Q: What is the target, and where does the binder sit?

A: It is RelE, an addiction module toxin from Gammaproteobacteria. The site spans several strands and the loops and helices beside them. All structures and outcomes here are computed, and nothing is measured.

Q: The target sequence is MAEKRRVTQTLTFKKALKKLKSNQKKDLDKAVNTLLENPLMGKQKKGDLSDLRVHKFTMAKQLTLLGYKYEDGELVLRLITFGSHNIMGVC

The starting binder, with 87 residues, is MSVEEYLRRLDRLEERRRELKREAAKSRSREVRETAIIILSVGYEFVQKARRMILAGEGDPEELVRFVSNYMRQARAKIERLRRELE

Predicted complex (target, then binder):
Amino acid sequence: MAEKRRVTQTLTFKKALKKLKSNQKKDLDKAVNTLLENPLMGKQKKGDLSDLRVHKFTMAKQLTLLGYKYEDGELVLRLITFGSHNIMGVC
Amino acid sequence: MSVEEYLRRLDRLEERRRELKREAAKSRSREVRETAIIILSVGYEFVQKARRMILAGEGDPEELVRFVSNYMRQARAKIERLRRELE
Repeated sequence: MAEKRRVTQTLTFKKALKKLKSNQKKDLDKAVNTLLENPLMGKQKKGDLSDLRVHKFTMAKQLTLLGYKYEDGELVLRLITFGSHNIMGVC
Repeated sequence: MSVEEYLRRLDRLEERRRELKREAAKSRSREVRETAIIILSVGYEFVQKARRMILAGEGDPEELVRFVSNYMRQARAKIERLRRELE
């Protein structure tokens, strides 16, 4: 079986990662491990961005979307965004 | 302000979100297009959550609508900044 744990990160993703707190990083690590076991689970986008997949999960009680690409056994973490939900509660 | 008026404000915010999505899709930069898709997908979730909460009588409708409005303003600013940097 080819190696399933090859992960790379874009510069945009690395910048976002630097801003995360410890508990957020733990939730992100869990999400990445889930994707490594099932890389095609994220919603595939259409058209000229069809190689972009988006995984929706909760990171420290915040709605979080992780944009990634899976190619030739490599998971490329491209970007992540999340929103405050103090007013709206947990999604 | 009535529930109906808050819902109409959310409808206008969703229209603005869709317009921004269409505008960003024209960018020559793949990073701009990818960023817009993800940022505006979060915006969609916030519009829908605010709508559900207002209909359920949960929270303060004005604060919910202002939160979504602020998110859309910040999303537009980030996408525009990326376009200036990458185009």

How are its mutants judged?

A: Each is compared with the parent, the best design so far. Replaced residues are always the binder's, and the residues they contact are the target's.

Q: In the second helix, Ile39 grazes target Thr81, and Phe46 rests on Gly83 and Met88. Would Ile39Lys + Phe46Met hold the target more firmly?

A: Yes, in the prediction, and this mutant becomes the parent. Lys39 hydrogen-bonds to Thr81, while flexible Met46 adds Ser84 and Ile87 to its contacts. Either replacement could be responsible.

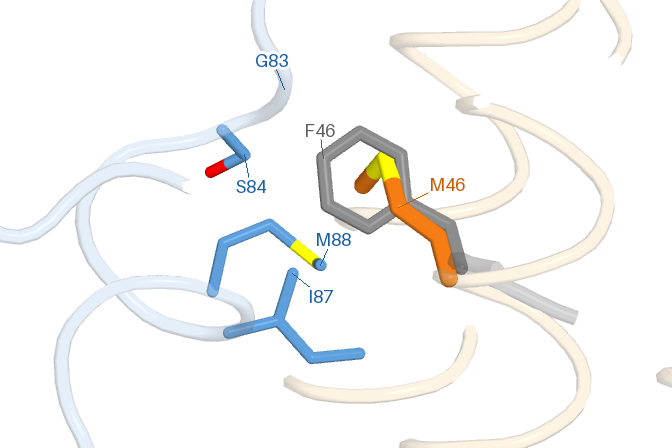
Phe46Met beside Gly83, Ser84, Ile87 and Met88, with the old side chain gray, the new one orange and target residues blue. In every panel, a dashed line is a polar contact in that particular model; the description keeps to bonds found in a majority of the models.

Q: Ile38 lies against target Leu65, Leu66, Leu79 and Thr81, and Lys49 hydrogen-bonds to Ile87's backbone. With Ile38Met + Lys49Glu, would binding stay the same?

A: No, it is predicted to decrease. Met38 additionally reaches Val54 and Gly67, but Glu49 has no lasting contact. Glutamate cannot donate lysine's hydrogen bond, which may outweigh the extra packing.

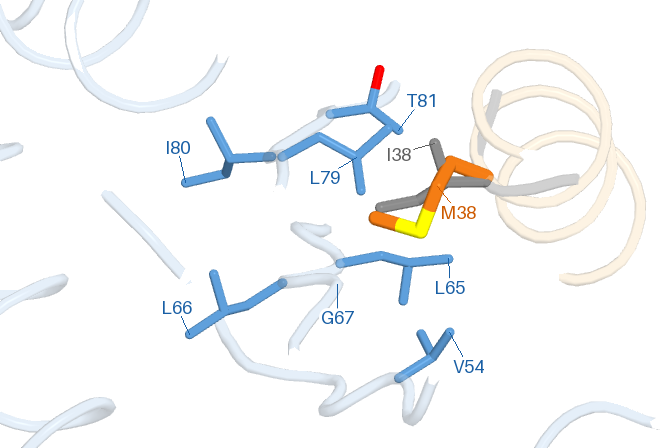
Ile38Met among Val54, Leu65, Leu66, Gly67 and Leu79.

Q: Glu34 forms a salt bridge with target Arg78 and touches Leu49 and Leu52. Does Glu34Asp outperform the parent?

A: No, it is predicted to fall far short. Asp34 keeps the bridge, but the binder shifts and its Arg30 loses Asp48, Leu49 and Asp51. In this parent, the shorter acid may pull the helix out of place.

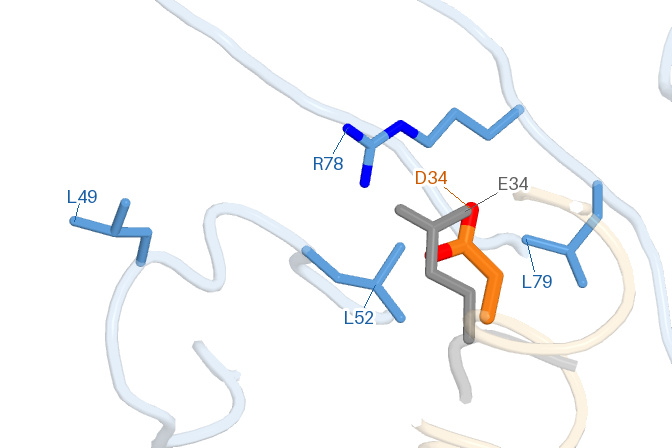
Glu34Asp near Leu49, Leu52 and Arg78.

Q: Glu45 pairs with target Lys56 and touches Leu63, while Lys49 holds Ile87. What consequence does Glu45Ile + Lys49Ala have?

A: Predicted binding becomes much weaker. Ile45 meets Leu63 and Met88, and Ala49 only brushes the target. Hydrophobic contact apparently fails to replace the lost salt bridge and hydrogen bond.

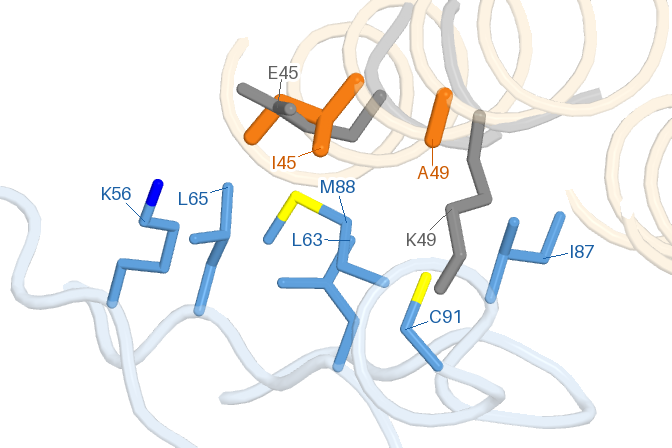
Glu45Ile + Lys49Ala near Lys56, Leu63, Ile87 and Met88.

Q: Arg30 contacts target Asp48, Leu49 and Asp51, and Ile38 sits against the strands. What is the impact of Arg30Gly + Ile38Trp?

A: Predicted strength drops sharply, and the binder cannot be placed reliably. Glycine gives up the salt bridge to Asp51, and tryptophan may be too bulky.

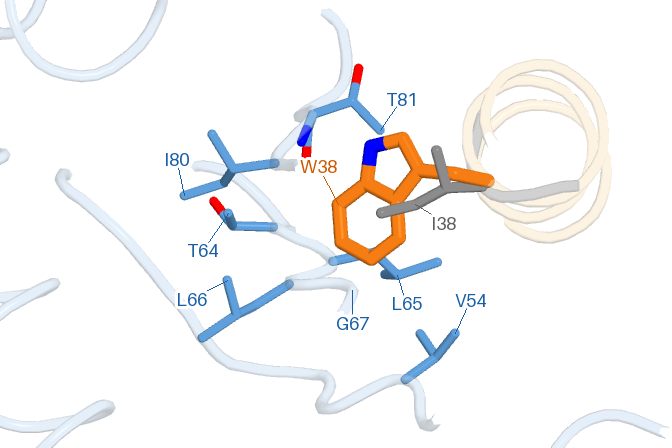
Ile38Trp laid onto the parent's pose, near Val54, Leu65 and Thr81.

Q: Ser41 only skims target Leu65. Would Arg30Met + Ser41Ile, which also changes Asp51's partner, grip more firmly?

A: No, less firmly in the model. Ile41 reaches Lys45, Val54 and Leu65, but neutral Met30 cannot pair with Asp51, and binder Arg33 loses Asp48. Those charge pairs may be worth more than the added packing.

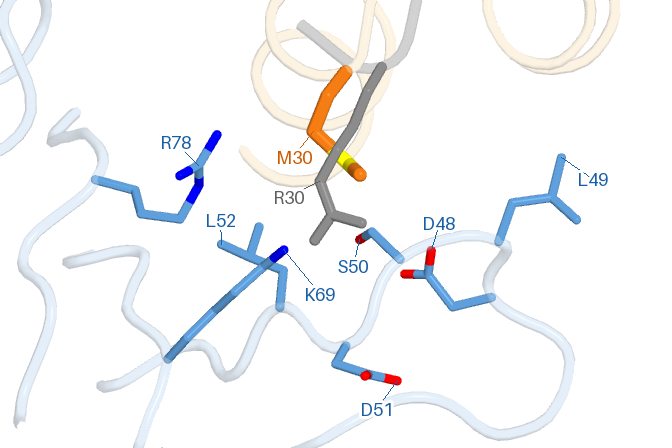
Arg30Met near Asp48, Leu49, Asp51 and Arg78.

Q: Thr35 lightly touches target Leu79. If Thr35Ser were the only difference, would binding stay the same?

A: Yes, about the same in the prediction, and the parent stays. Ser35 keeps the light touch, so the methyl group seems dispensable. Binder Lys39 loses its hydrogen bond without evident cost.

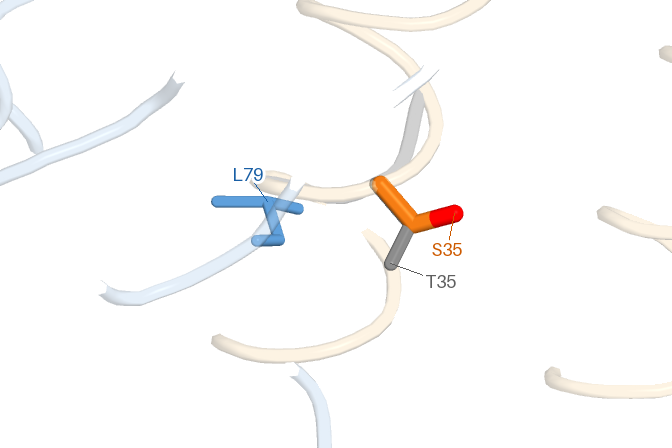
Thr35Ser beside Leu79.

Q: Ile37 rests on target Lys45, binder Glu45 pairs with Lys56, and Glu58, in a loop, has no regular partner. Does Ile37Lys + Glu45Asp + Glu58Gly outperform the parent?

A: No, it is predicted to do far worse, with no trustworthy placement. Lys37 might repel target Lys45, and Asp45 might fall short of Lys56, but the effects cannot be separated.

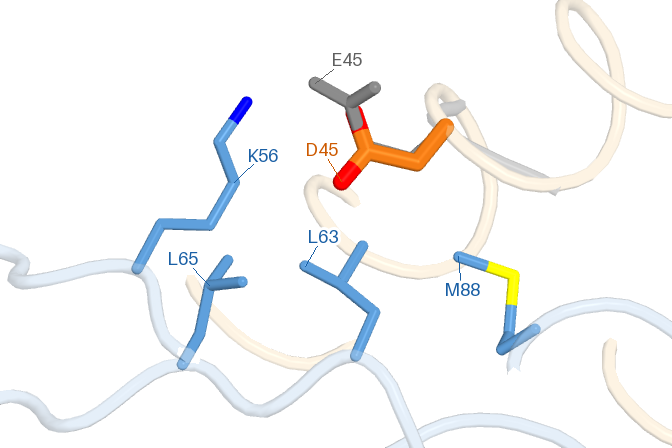
Glu45Asp laid onto the parent's pose, near Lys56 and Leu63.

Q: What does Ile37Tyr do at that contact with target Lys45?

A: Predicted binding becomes stronger, making this the parent. Tyr37 keeps Lys45 and adds Leu52 and Val54. Its larger ring probably covers hydrophobic surface that isoleucine leaves open.

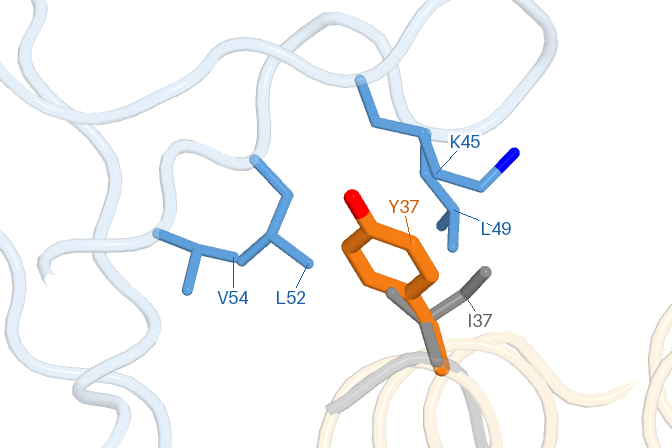
Ile37Tyr beside Lys45, Leu52 and Val54.

Q: Glu45 still meets target Lys56 and Leu63. What is the impact of Glu45Val?

A: Predicted strength falls steeply, and the binding position becomes uncertain. This single replacement suggests that a long, acidic side chain matters here. Valine is also less suited to a helix.

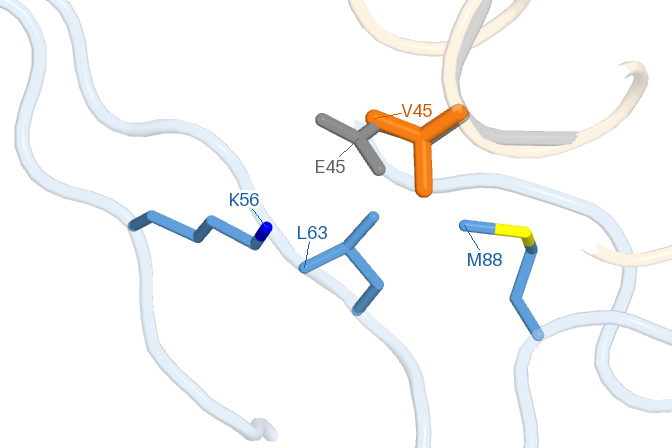
Glu45Val laid onto the parent's pose, near Lys56, Leu63 and Met88.

Q: Glu31 hydrogen-bonds to target Thr12, and Met46 touches Gly83, Ile87 and Met88. Would Glu31Asp + Met46Tyr hold more firmly?

A: No, it is modelled to hold less firmly. The binder shifts, with Asp31 pairing with Arg78 and Tyr46 hydrogen-bonding to His85. These new contacts may not repay those lost around Asp48, Leu49 and Met88.

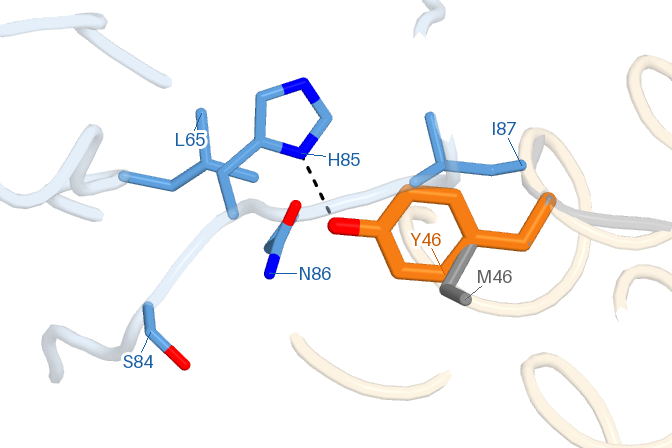
Met46Tyr near His85 and Ile87, with the parent laid onto the new pose.

Q: Ile38 lies on the target's strands, Met53 has no stable contact, and Phe67, in the third helix, touches Asn86 and Ile87. With Ile38Met + Met53Arg + Phe67Glu, would binding stay the same?

A: No, it is predicted to increase, and all three are carried forward. Met38 again reaches Val54 and Gly67, Arg53 hydrogen-bonds to Asn86's backbone, and Glu67 to Ser84 and Asn86. Polar partners plausibly suit this edge of the site, though no replacement earns sole credit.

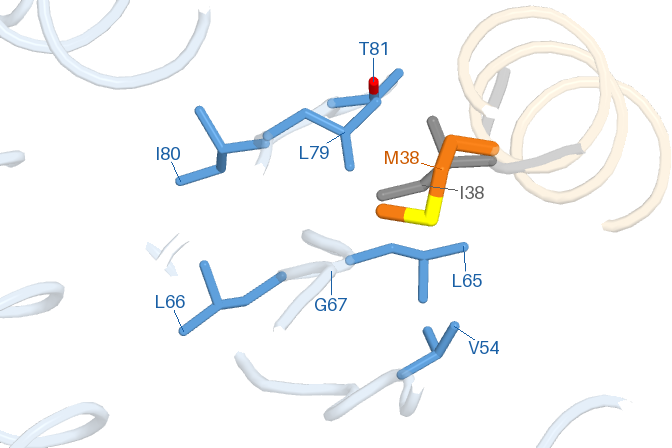
Ile38Met among Val54, Leu65, Leu66, Gly67 and Leu79.

Q: Arg17, in the first helix, has no persistent contact, and Lys49 leans on target Ile87. Does Arg17Phe + Lys49Glu outperform the parent?

A: No, it is predicted to underperform. Phe17 stays uninvolved and Glu49 still touches Ile87, so the contacts do not explain the loss. Both mutants carrying Lys49Glu fare worse, but neither isolates it.

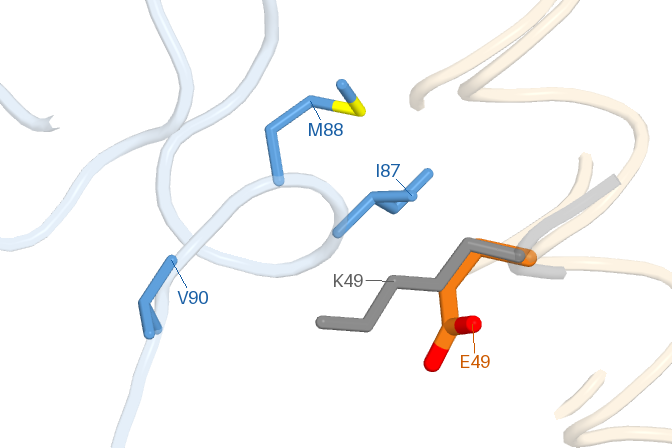
Lys49Glu near Ile87, Met88 and Val90.

Q: Glu34 pairs with target Arg78, and Glu45 now lies against Leu63 and Met88. What follows from Glu34Asp + Glu45Val?

A: Predicted binding becomes far weaker, without a dependable placement. Each replacement is costly alone in an earlier parent, so both may contribute.

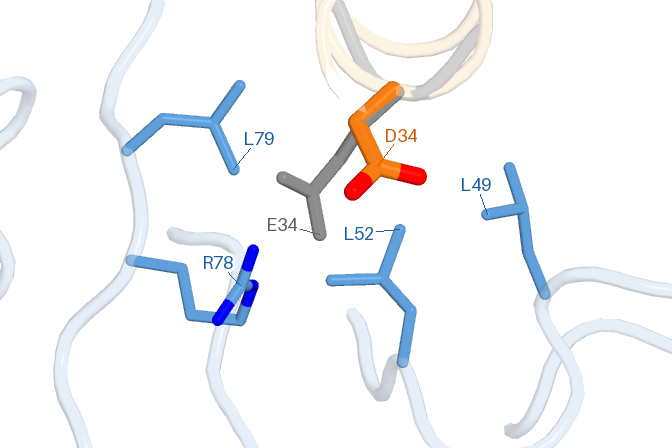
Glu34Asp laid onto the parent's pose, near Leu52, Arg78 and Leu79.

Q: Arg30 pairs with target Asp51, and Glu31 now just grazes Thr12. What is the impact of Arg30Glu + Glu31Thr?

A: Predicted strength decreases greatly, and the model finds no convincing arrangement. An acid facing Asp51 probably turns attraction into repulsion.

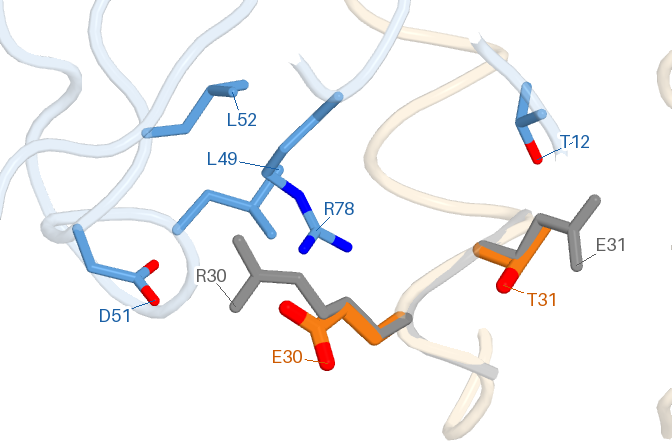
Arg30Glu + Glu31Thr laid onto the parent's pose, near Thr12, Asp51 and Arg78.

Q: Val42 nestles against target Leu65, Thr81 and Phe82, while Arg30 holds Asp51. Would Arg30His + Val42Ala bind more firmly?

A: No, far less firmly in the prediction. The binder docks differently, with His30 on Gln44 and Ala42 lacking a steady partner. Histidine is shorter and mostly neutral, and alanine may leave a gap.

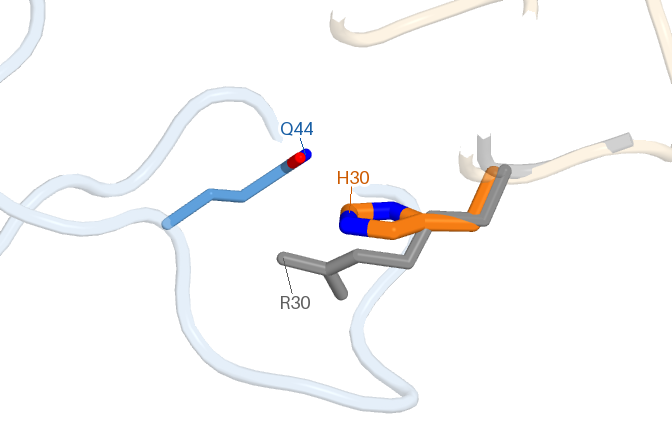
Arg30His beside Gln44, with the parent laid onto the new pose.

Q: Glu34 touches target Leu52, Arg78 and Leu79, and Ser41 skims Leu65. With Glu34Ser + Ser41Thr, would binding stay the same?

A: No, it is expected to decrease. Thr41 settles against Leu65, but Ser34 offers Arg78 only a hydrogen bond. The missing charge and packing are likely causes.

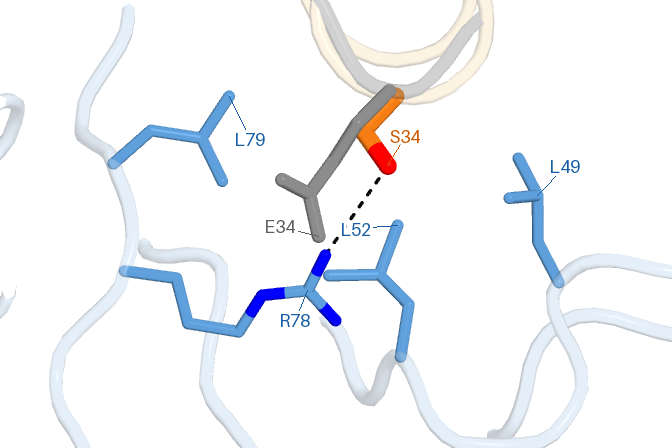
Glu34Ser near Leu52, Arg78 and Leu79.

Q: Arg30 lies on target Leu49 and pairs with Asp51, close to the like-charged Arg78. Does Arg30Glu alone outperform the parent?

A: No, it is predicted to do far worse. Glu30 only brushes Gly47 and Asp48, and binder Tyr37 loses Leu52. The acidic loop seems to matter more to this position than Arg78 does.

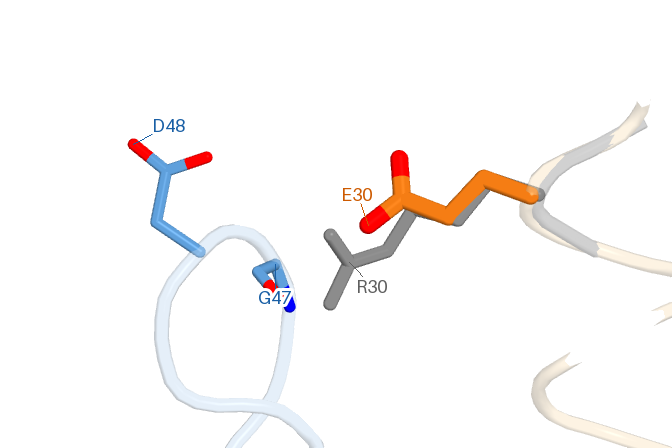
Arg30Glu near Gly47 and Asp48, with the parent laid onto the new pose.

Q: Arg28, in a loop, has no lasting contact, and Glu34 pairs with target Arg78. What consequence does Arg28Ser + Glu34Asp have?

A: Predicted binding becomes stronger, and both are kept. Ser28 stays uninvolved, while Asp34 bridges Lys45 and Arg78, despite nearby Asp51. Binder Tyr37 regains Val54, and Met38 adds Leu52. Since Glu34Asp does badly in earlier mutants, its value seems to depend on its surroundings, perhaps Ser28 or the replacements inherited along the way.

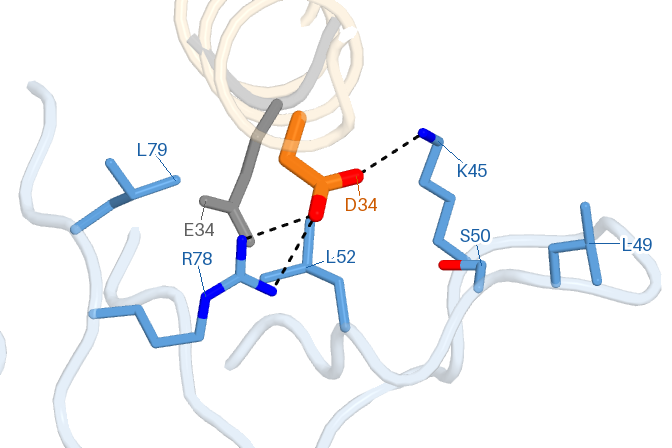
Glu34Asp near Lys45, Leu52 and Arg78.

Q: Which design is best overall?

A: That last mutant, which is predicted to bind far better than the start, with a confidently modelled interface. It carries Arg28Ser + Glu34Asp + Ile37Tyr + Ile38Met + Ile39Lys + Phe46Met + Met53Arg + Phe67Glu.

Its sequence is MSVEEYLRRLDRLEERRRELKREAAKSSSREVRDTAYMKLSVGYEMVQKARRRILAGEGDPEELVREVSNYMRQARAKIERLRRELE

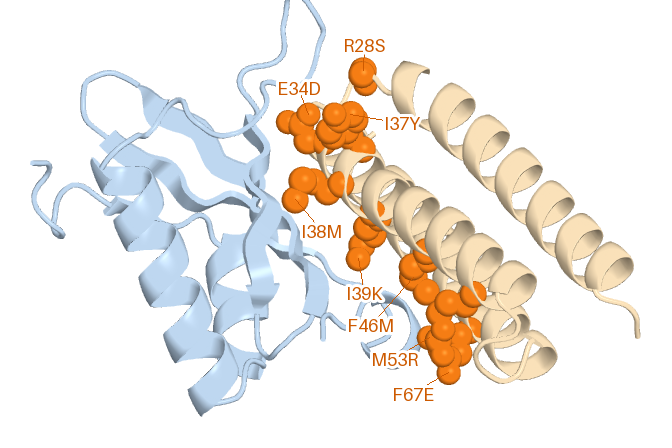
The final complex, with the target pale blue, the binder pale orange and side chains that differ from the start as orange spheres.

Q: What does this target want from a binder?

A: The predictions favor a helix with a hydrophobic middle and matched charges on either side. Binder Tyr37, Met38 and Val42 cover the patch around target Leu52, Val54 and Leu65, while Met46 meets Ile87 and Met88. Tyr37 is the only gain shown in isolation.

Around them, the predictions favor arginine at binder position 30 for target Asp51, an acid at 34 for Arg78, with its best length depending on context, and glutamate at 45 near Lys56. More tentatively, they favor keeping binder Lys49 beside Ile87 and placing hydrogen-bonding side chains at 53 and 67 for Ser84 and Asn86.

They most clearly disfavor an acid at 30 and valine at 45. Mutants that trade a salt bridge for extra hydrophobic contact also fare worse.